The starting design is a nanobody that sits against its target, a polymerase nucleotidyl transferase domain-containing protein from Verrucomicrobiota, using all three CDR loops and part of its framework.

Target sequence: MKARRLIREDTLRDPRYPAHKIADQLLPYLRVLVEQFQPHRVILFGSYAYGQPNRDSDVDLLIIKELRQSPLKEAIAIRQAWWPVRKVSASLPFDLLVIDEAGHRERLEHAAGFYDRAVSEGLTLA

Starting nanobody: QVQLQESGGGLVQAGGSLRLSCAASGRLPSNYKRGWYRQAPGKERELVATIDNEGYEYYADSVRGRFTIARDNAKNTVYLQMNSLNPEDTAVYYCNARIRFPRDLRKIDYWGQGTQVTVSS

A model of the two together, with the target as the first chain:
Amino acid sequence: MKARRLIREDTLRDPRYPAHKIADQLLPYLRVLVEQFQPHRVILFGSYAYGQPNRDSDVDLLIIKELRQSPLKEAIAIRQAWWPVRKVSASLPFDLLVIDEAGHRERLEHAAGFYDRAVSEGLTLA
Amino acid sequence: QVQLQESGGGLVQAGGSLRLSCAASGRLPSNYKRGWYRQAPGKERELVATIDNEGYEYYADSVRGRFTIARDNAKNTVYLQMNSLNPEDTAVYYCNARIRFPRDLRKIDYWGQGTQVTVSS
Repeated sequence: MKARRLIREDTLRDPRYPAHKIADQLLPYLRVLVEQFQPHRVILFGSYAYGQPNRDSDVDLLIIKELRQSPLKEAIAIRQAWWPVRKVSASLPFDLLVIDEAGHRERLEHAAGFYDRAVSEGLTLA
Repeated sequence: QVQLQESGGGLVQAGGSLRLSCAASGRLPSNYKRGWYRQAPGKERELVATIDNEGYEYYADSVRGRFTIARDNAKNTVYLQMNSLNPEDTAVYYCNARIRFPRDLRKIDYWGQGTQVTVSS
């Protein structure tokens, strides 16, 4: 119940954004992510946020959280936690980036405009 | 410049199996996500399977349980094992290598030329 109140479902379902087309499939994954990993932010970016997705488009997630292990191991742990979700929702072609607040700030200071766009035009879903 | 070369396509009877291979020529670091896509005549290209640098596998619903993606980083090669083939699997199969740079999120894609798979009834 609390995980559902932390997810910005109204944003995800807003028909202005292409992401609404996959909201039902994406929500179960987001619930597990929020409940088990307590991210500071989850940003959907790329074609499902501000582009024209098709059947071969990735679901691009920027996950800002406290790192308790390497970013690689964090991504692995999230994907492992998602294994049971595939029994109750469609599989999605996720592309994950996991960073901490320091990594986020550093990228805002030095990153090209593509990172700035992902943060400013992306959908903060949690 | 990276070039991707598919092999293993051909004609197979329904219920049969094929194994596709995609070798990269040139330098392709192991951190690229590798994938297989397909395009049947008159249809849009669709994603079939991916495997990322962490080993996460994604499969389209239409192939899950029948197809298996695998990579061999030492040979810079990715495979698609296709079992229980049916005529709806008939398509040109393309391999892909892509990376999203984590610092600025820029994306680079490389595509193969494609290999024909034909499944006869």

Numbering runs sequentially along each chain, and residues belong to the nanobody unless marked as the target's. K33 in CDR1 and R98 and R100 in CDR3 face an acidic patch formed by target D58, D60 and D95. CDR2 lies along the helix bearing target L72, I76, R79 and R86, while L105 in CDR3 rests on target F45, L97 and Y115. All structures and outcomes are computed: a prediction model's score for the interface judges each variant, and nothing is assayed.

## Variant 1: E54A

The CDR2 swap E54A is superior by the score and becomes the parent sequence. Glutamate lies against target L72 and I76, whereas alanine keeps the I76 contact without carrying a charge. Removing a carboxylate from this nonpolar surface probably helps, even though framework R45 and E46 lose their salt bridges.

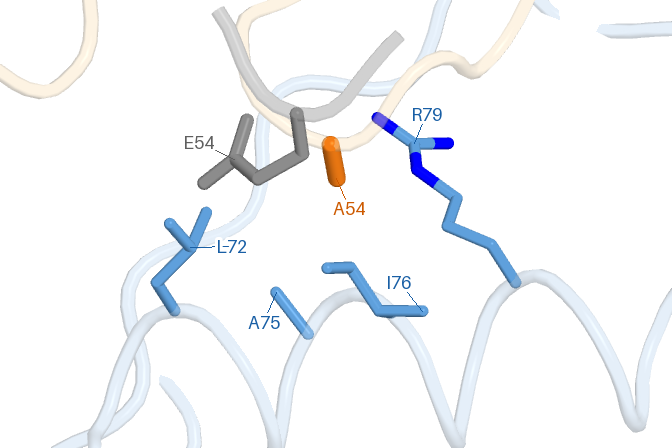
E54A, with the old side chain gray, the new one orange, and target L72, A75, I76 and R79 blue. Throughout, dashed lines are the polar contacts of just the one model drawn; the text goes by what most predictions agree on, which may be fewer bonds.

## Variant 2: R100N

With R100N in CDR3, the predicted effect is negative. Arginine leans on target F45 and forms salt bridges with target D60 and D95, while the short, neutral asparagine only grazes D95. A new bridge from K107 to target D95 apparently cannot compensate.

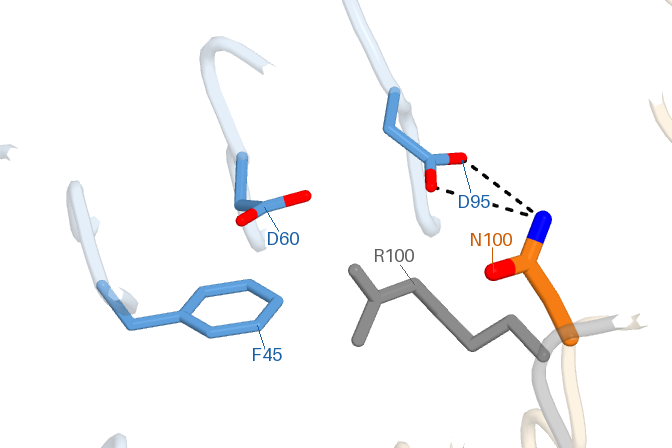
R100N beside target F45, D60 and D95.

## Variant 3: R100Y

R100Y is inferior to the parent sequence by the score. Tyrosine touches and hydrogen-bonds to target D95, but gives up both salt bridges and the contact with target F45. Although K33 and K107 now pair with target D95, the acidic patch seems to prefer a long, positive side chain at position 100 itself.

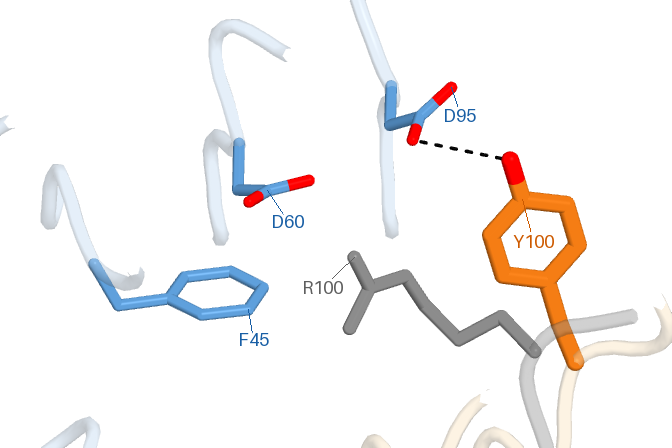
R100Y beside target F45, D60 and D95.

## Variant 4: Y58T and R100Y

Combining Y58T in CDR2 with R100Y makes the nanobody far less likely to bind, by the model, which cannot place it reliably. In the parent sequence, Y58 covers target S91, L92 and P93. Since R100Y alone costs less, shrinking this ring to threonine probably adds to the damage.

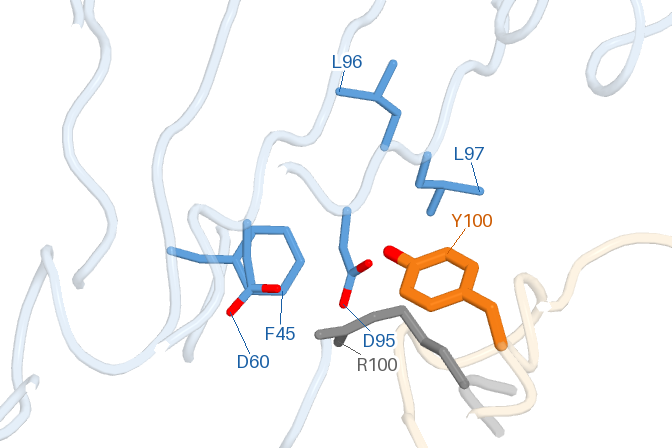
R100Y with target F45, D60, D95, L96 and L97.

## Variant 5: Y56W

Y56W in CDR2 has a positive predicted effect and joins E54A in the parent sequence. Tyrosine contacts target R79 and R86 and hydrogen-bonds to the backbone of target L92. Tryptophan keeps all of this, reaches target Y29, W82 and F94, and adds a hydrogen bond to target S91. Its larger ring appears to fill an aromatic pocket more completely.

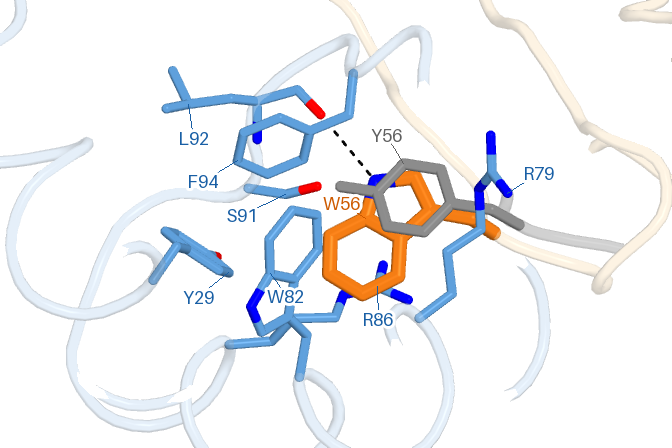
Y56W among target Y29, R79, W82, R86, S91, L92 and F94.

## Variant 6: I99V

The CDR3 swap I99V leaves the score essentially unchanged and is not carried forward. Neither side chain makes lasting contact with the target, which may be why losing one methyl group matters so little.

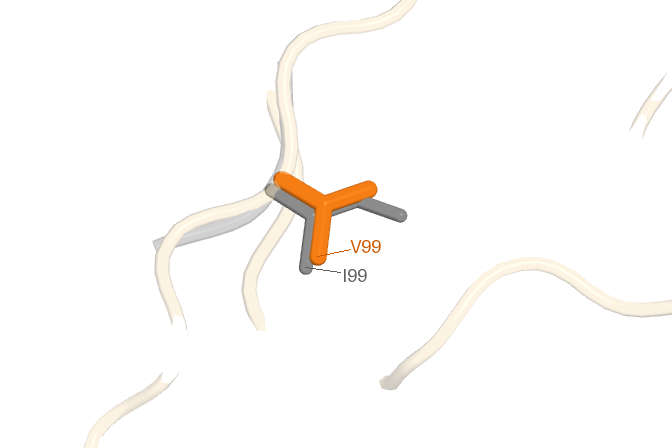
I99V, with no target residue near enough to draw.

## Variant 7: D52P and R106W

Together, D52P in CDR2 and R106W in CDR3 are far inferior by the score. In the parent sequence, D52 forms a salt bridge with target R79, and R106 rests against target F114. Proline removes the charge and restricts the backbone, while tryptophan replaces a flexible chain with a rigid ring. No dependable complex emerges, and either swap could be responsible.

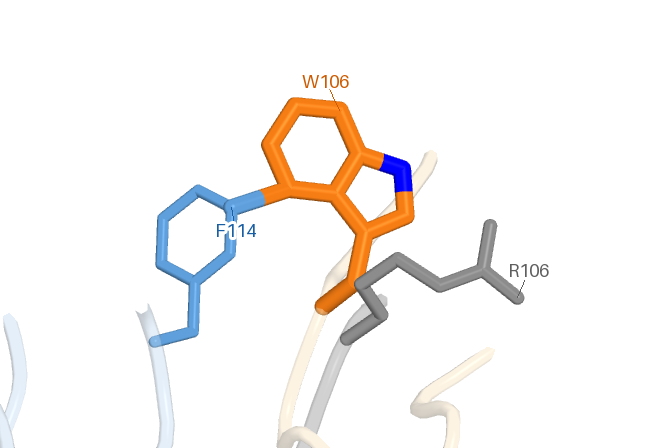
R106W beside target F114.

## Variant 8: A54D and W56L

For the CDR2 pair A54D and W56L, the predicted effect is strongly negative. The nanobody's placement is uncertain, so only the old contacts offer clues. Aspartate returns a charge to the neighborhood of target I76, and leucine has neither tryptophan's broad face nor its side-chain hydrogen-bond donor. Both are plausible costs, but they cannot be separated here.

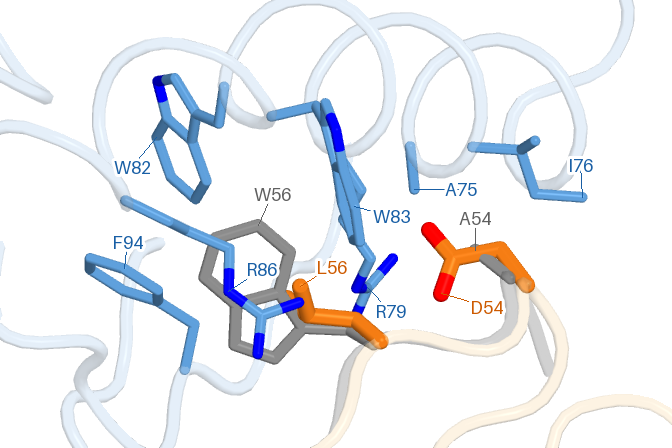
W56L and A54D laid onto the earlier design's pose, with target A75, I76, R79, W82, W83, R86 and F94.

## Variant 9: F101Y and L105D

A nanobody carrying F101Y and L105D in CDR3 is much less likely to bind, by the model, and finds no convincing position on the target. F101 has no consistent target partner, whereas L105 sits on target F45, L97 and Y115. Putting a charge on that hydrophobic patch is the likelier problem, though F101Y may contribute.

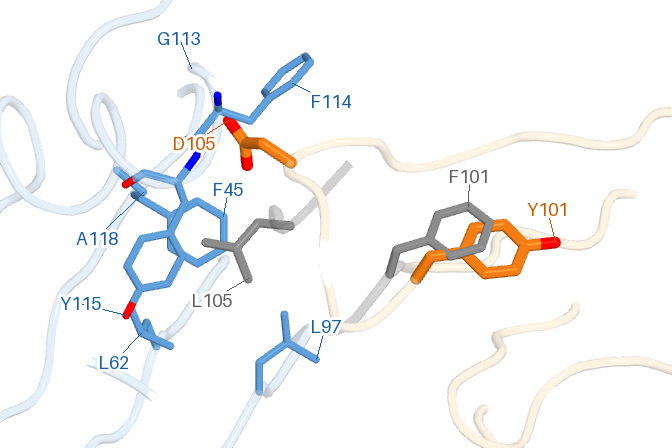
L105D and F101Y laid onto the earlier design's pose, near target residues including F45, L97 and Y115.

## Variant 10: Y58R and L105A

Y58R with L105A proves inferior by the score. Of three target contacts each, position 58 retains only P93 and position 105 only Y115. K33, A54 and W56 also lose a contact apiece, although K107 gains bridges to target D60 and D95. Thinner packing at either swapped site could explain the decline.

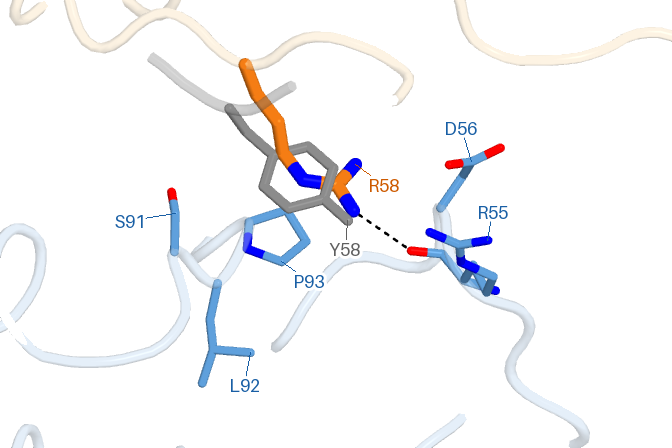
Y58R near target R55, D56, S91, L92 and P93.

## Variant 11: K33H and R100Y

Pairing K33H in CDR1 with R100Y has a large negative predicted effect, and the model settles on no trustworthy arrangement. In the parent sequence, K33 bridges to target D58 and hydrogen-bonds to the backbone of target F94. Histidine is shorter and mostly neutral, so the pair probably strips two positive partners from the acidic patch.

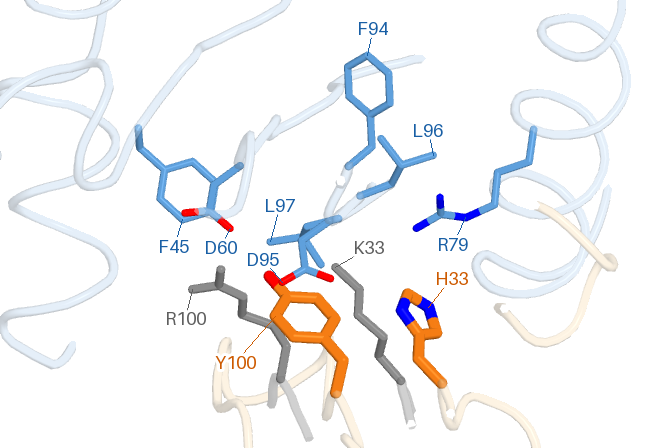
R100Y and K33H with target residues including F45, D60, F94 and D95.

## Variant 12: L105A

On its own, L105A leaves the nanobody less likely to bind, by the model. Alanine touches target F45 but no longer reaches target L97 or Y115. R103 also loses its backbone hydrogen bond to target R107, while K107 gains a bridge to target D60. This single swap suggests that the patch needs bulk as well as nonpolar character.

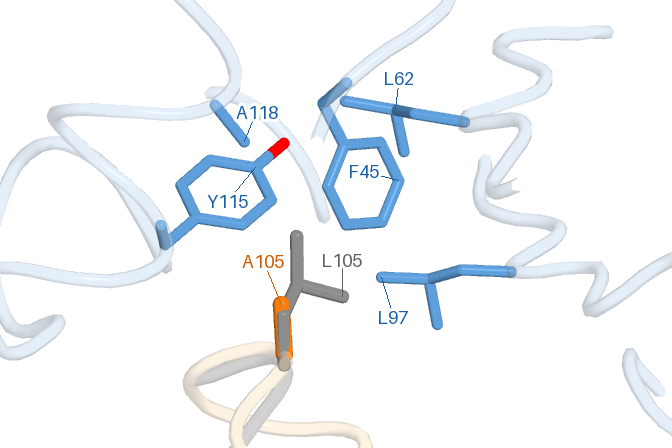
L105A near target F45, L62, L97, Y115 and A118.

## Variant 13: N31Y and N53Y

N31Y in CDR1 and N53Y in CDR2 are together far superior by the score, and both enter the parent sequence. N31 has no stable contact, and N53 only brushes target L72. Y31 now lies against target L72 and L97 and hydrogen-bonds to the L72 backbone. Y53 covers target L72, A75 and I76 and hydrogen-bonds to the backbone of target L96, while S30 also meets target L72.

Tyrosine seems to suit this surface because its ring can cover hydrophobic side chains while its hydroxyl can reach exposed backbone. Neither swap is tried alone, so the credit belongs to the pair.

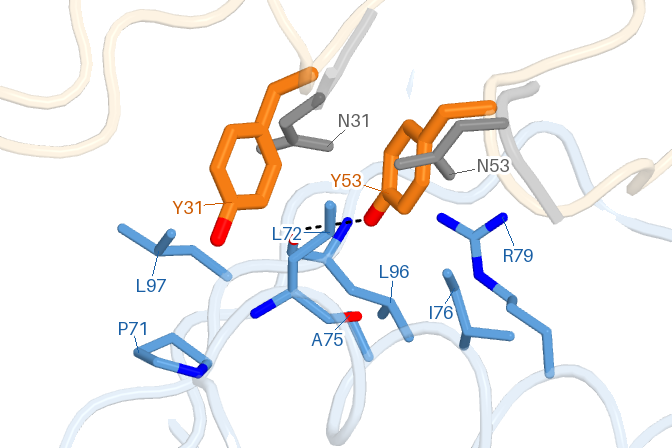
N53Y and N31Y among target residues including L72, A75, I76, L96 and L97.

## Variant 14: W56Q

The predicted effect of W56Q is negative. Tryptophan in the parent sequence touches target Y29, R79, W82, W83, R86 and F94. Glutamine keeps only the R79 contact and loses the hydrogen bonds to target S91 and L92, and K33, E57 and Y58 each lose a hydrogen bond too. A slim polar chain apparently leaves the pocket underfilled.

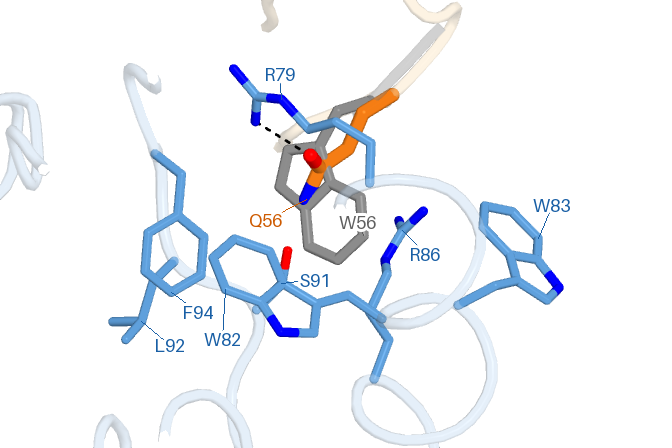
W56Q among target R79, W82, W83, R86, S91, L92 and F94.

## Variant 15: K33R

K33R is inferior by the score, so lysine stays. Arginine preserves the salt bridge with target D58 but loses the hydrogen bonds to the backbone of target P93 and F94, and Y53 loses its bond to target L96. Charge alone seems insufficient: lysine's compact tip may fit where the broad guanidinium group cannot.

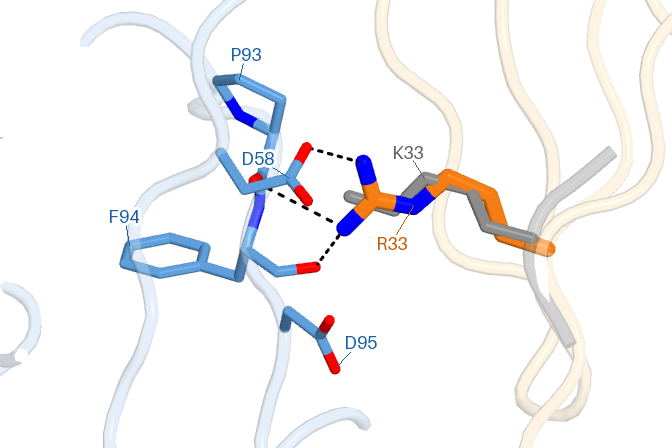
K33R beside target D58, P93, F94 and D95.

## What the predictions favor

The best design carries N31Y, N53Y, E54A and Y56W. It is far superior to the start by the score, and its interface is predicted with confidence.

Final nanobody: QVQLQESGGGLVQAGGSLRLSCAASGRLPSYYKRGWYRQAPGKERELVATIDYAGWEYYADSVRGRFTIARDNAKNTVYLQMNSLNPEDTAVYYCNARIRFPRDLRKIDYWGQGTQVTVSS

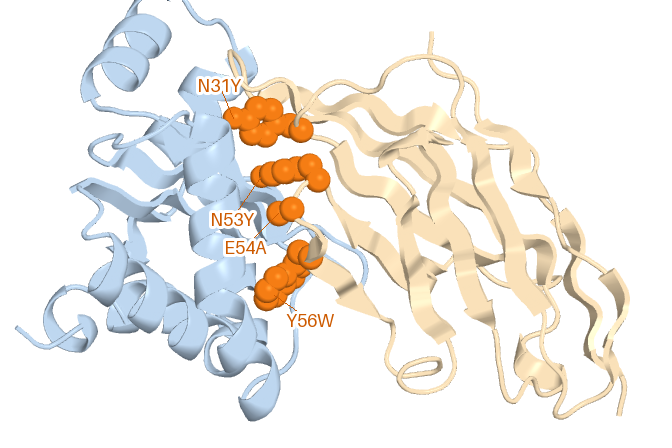
The whole final complex, with the target pale blue, the nanobody pale orange, and side chains that differ from the start as orange spheres.

The predictions favor aromatic coverage of this target's hydrophobic surfaces: tyrosines at 31 and 53 around target L72, and tryptophan at 56 in the pocket by target W82 and F94. They also favor a small, neutral residue at 54 and a bulky nonpolar one, such as leucine, at 105. At the acidic patch, the preferred partners are lysine at 33 and arginine at 100. D52, Y58 and R106 are sensible to keep, although the evidence for them comes only from paired swaps, while position 99 tolerates valine.

By the model, a binder should avoid removing positive charge from the acidic patch, shrinking the side chains at 56 or 105, or placing carboxylates against hydrophobic surfaces. Even a swap that conserves charge can lower predicted binding when it gives up hydrogen bonds to the target's backbone.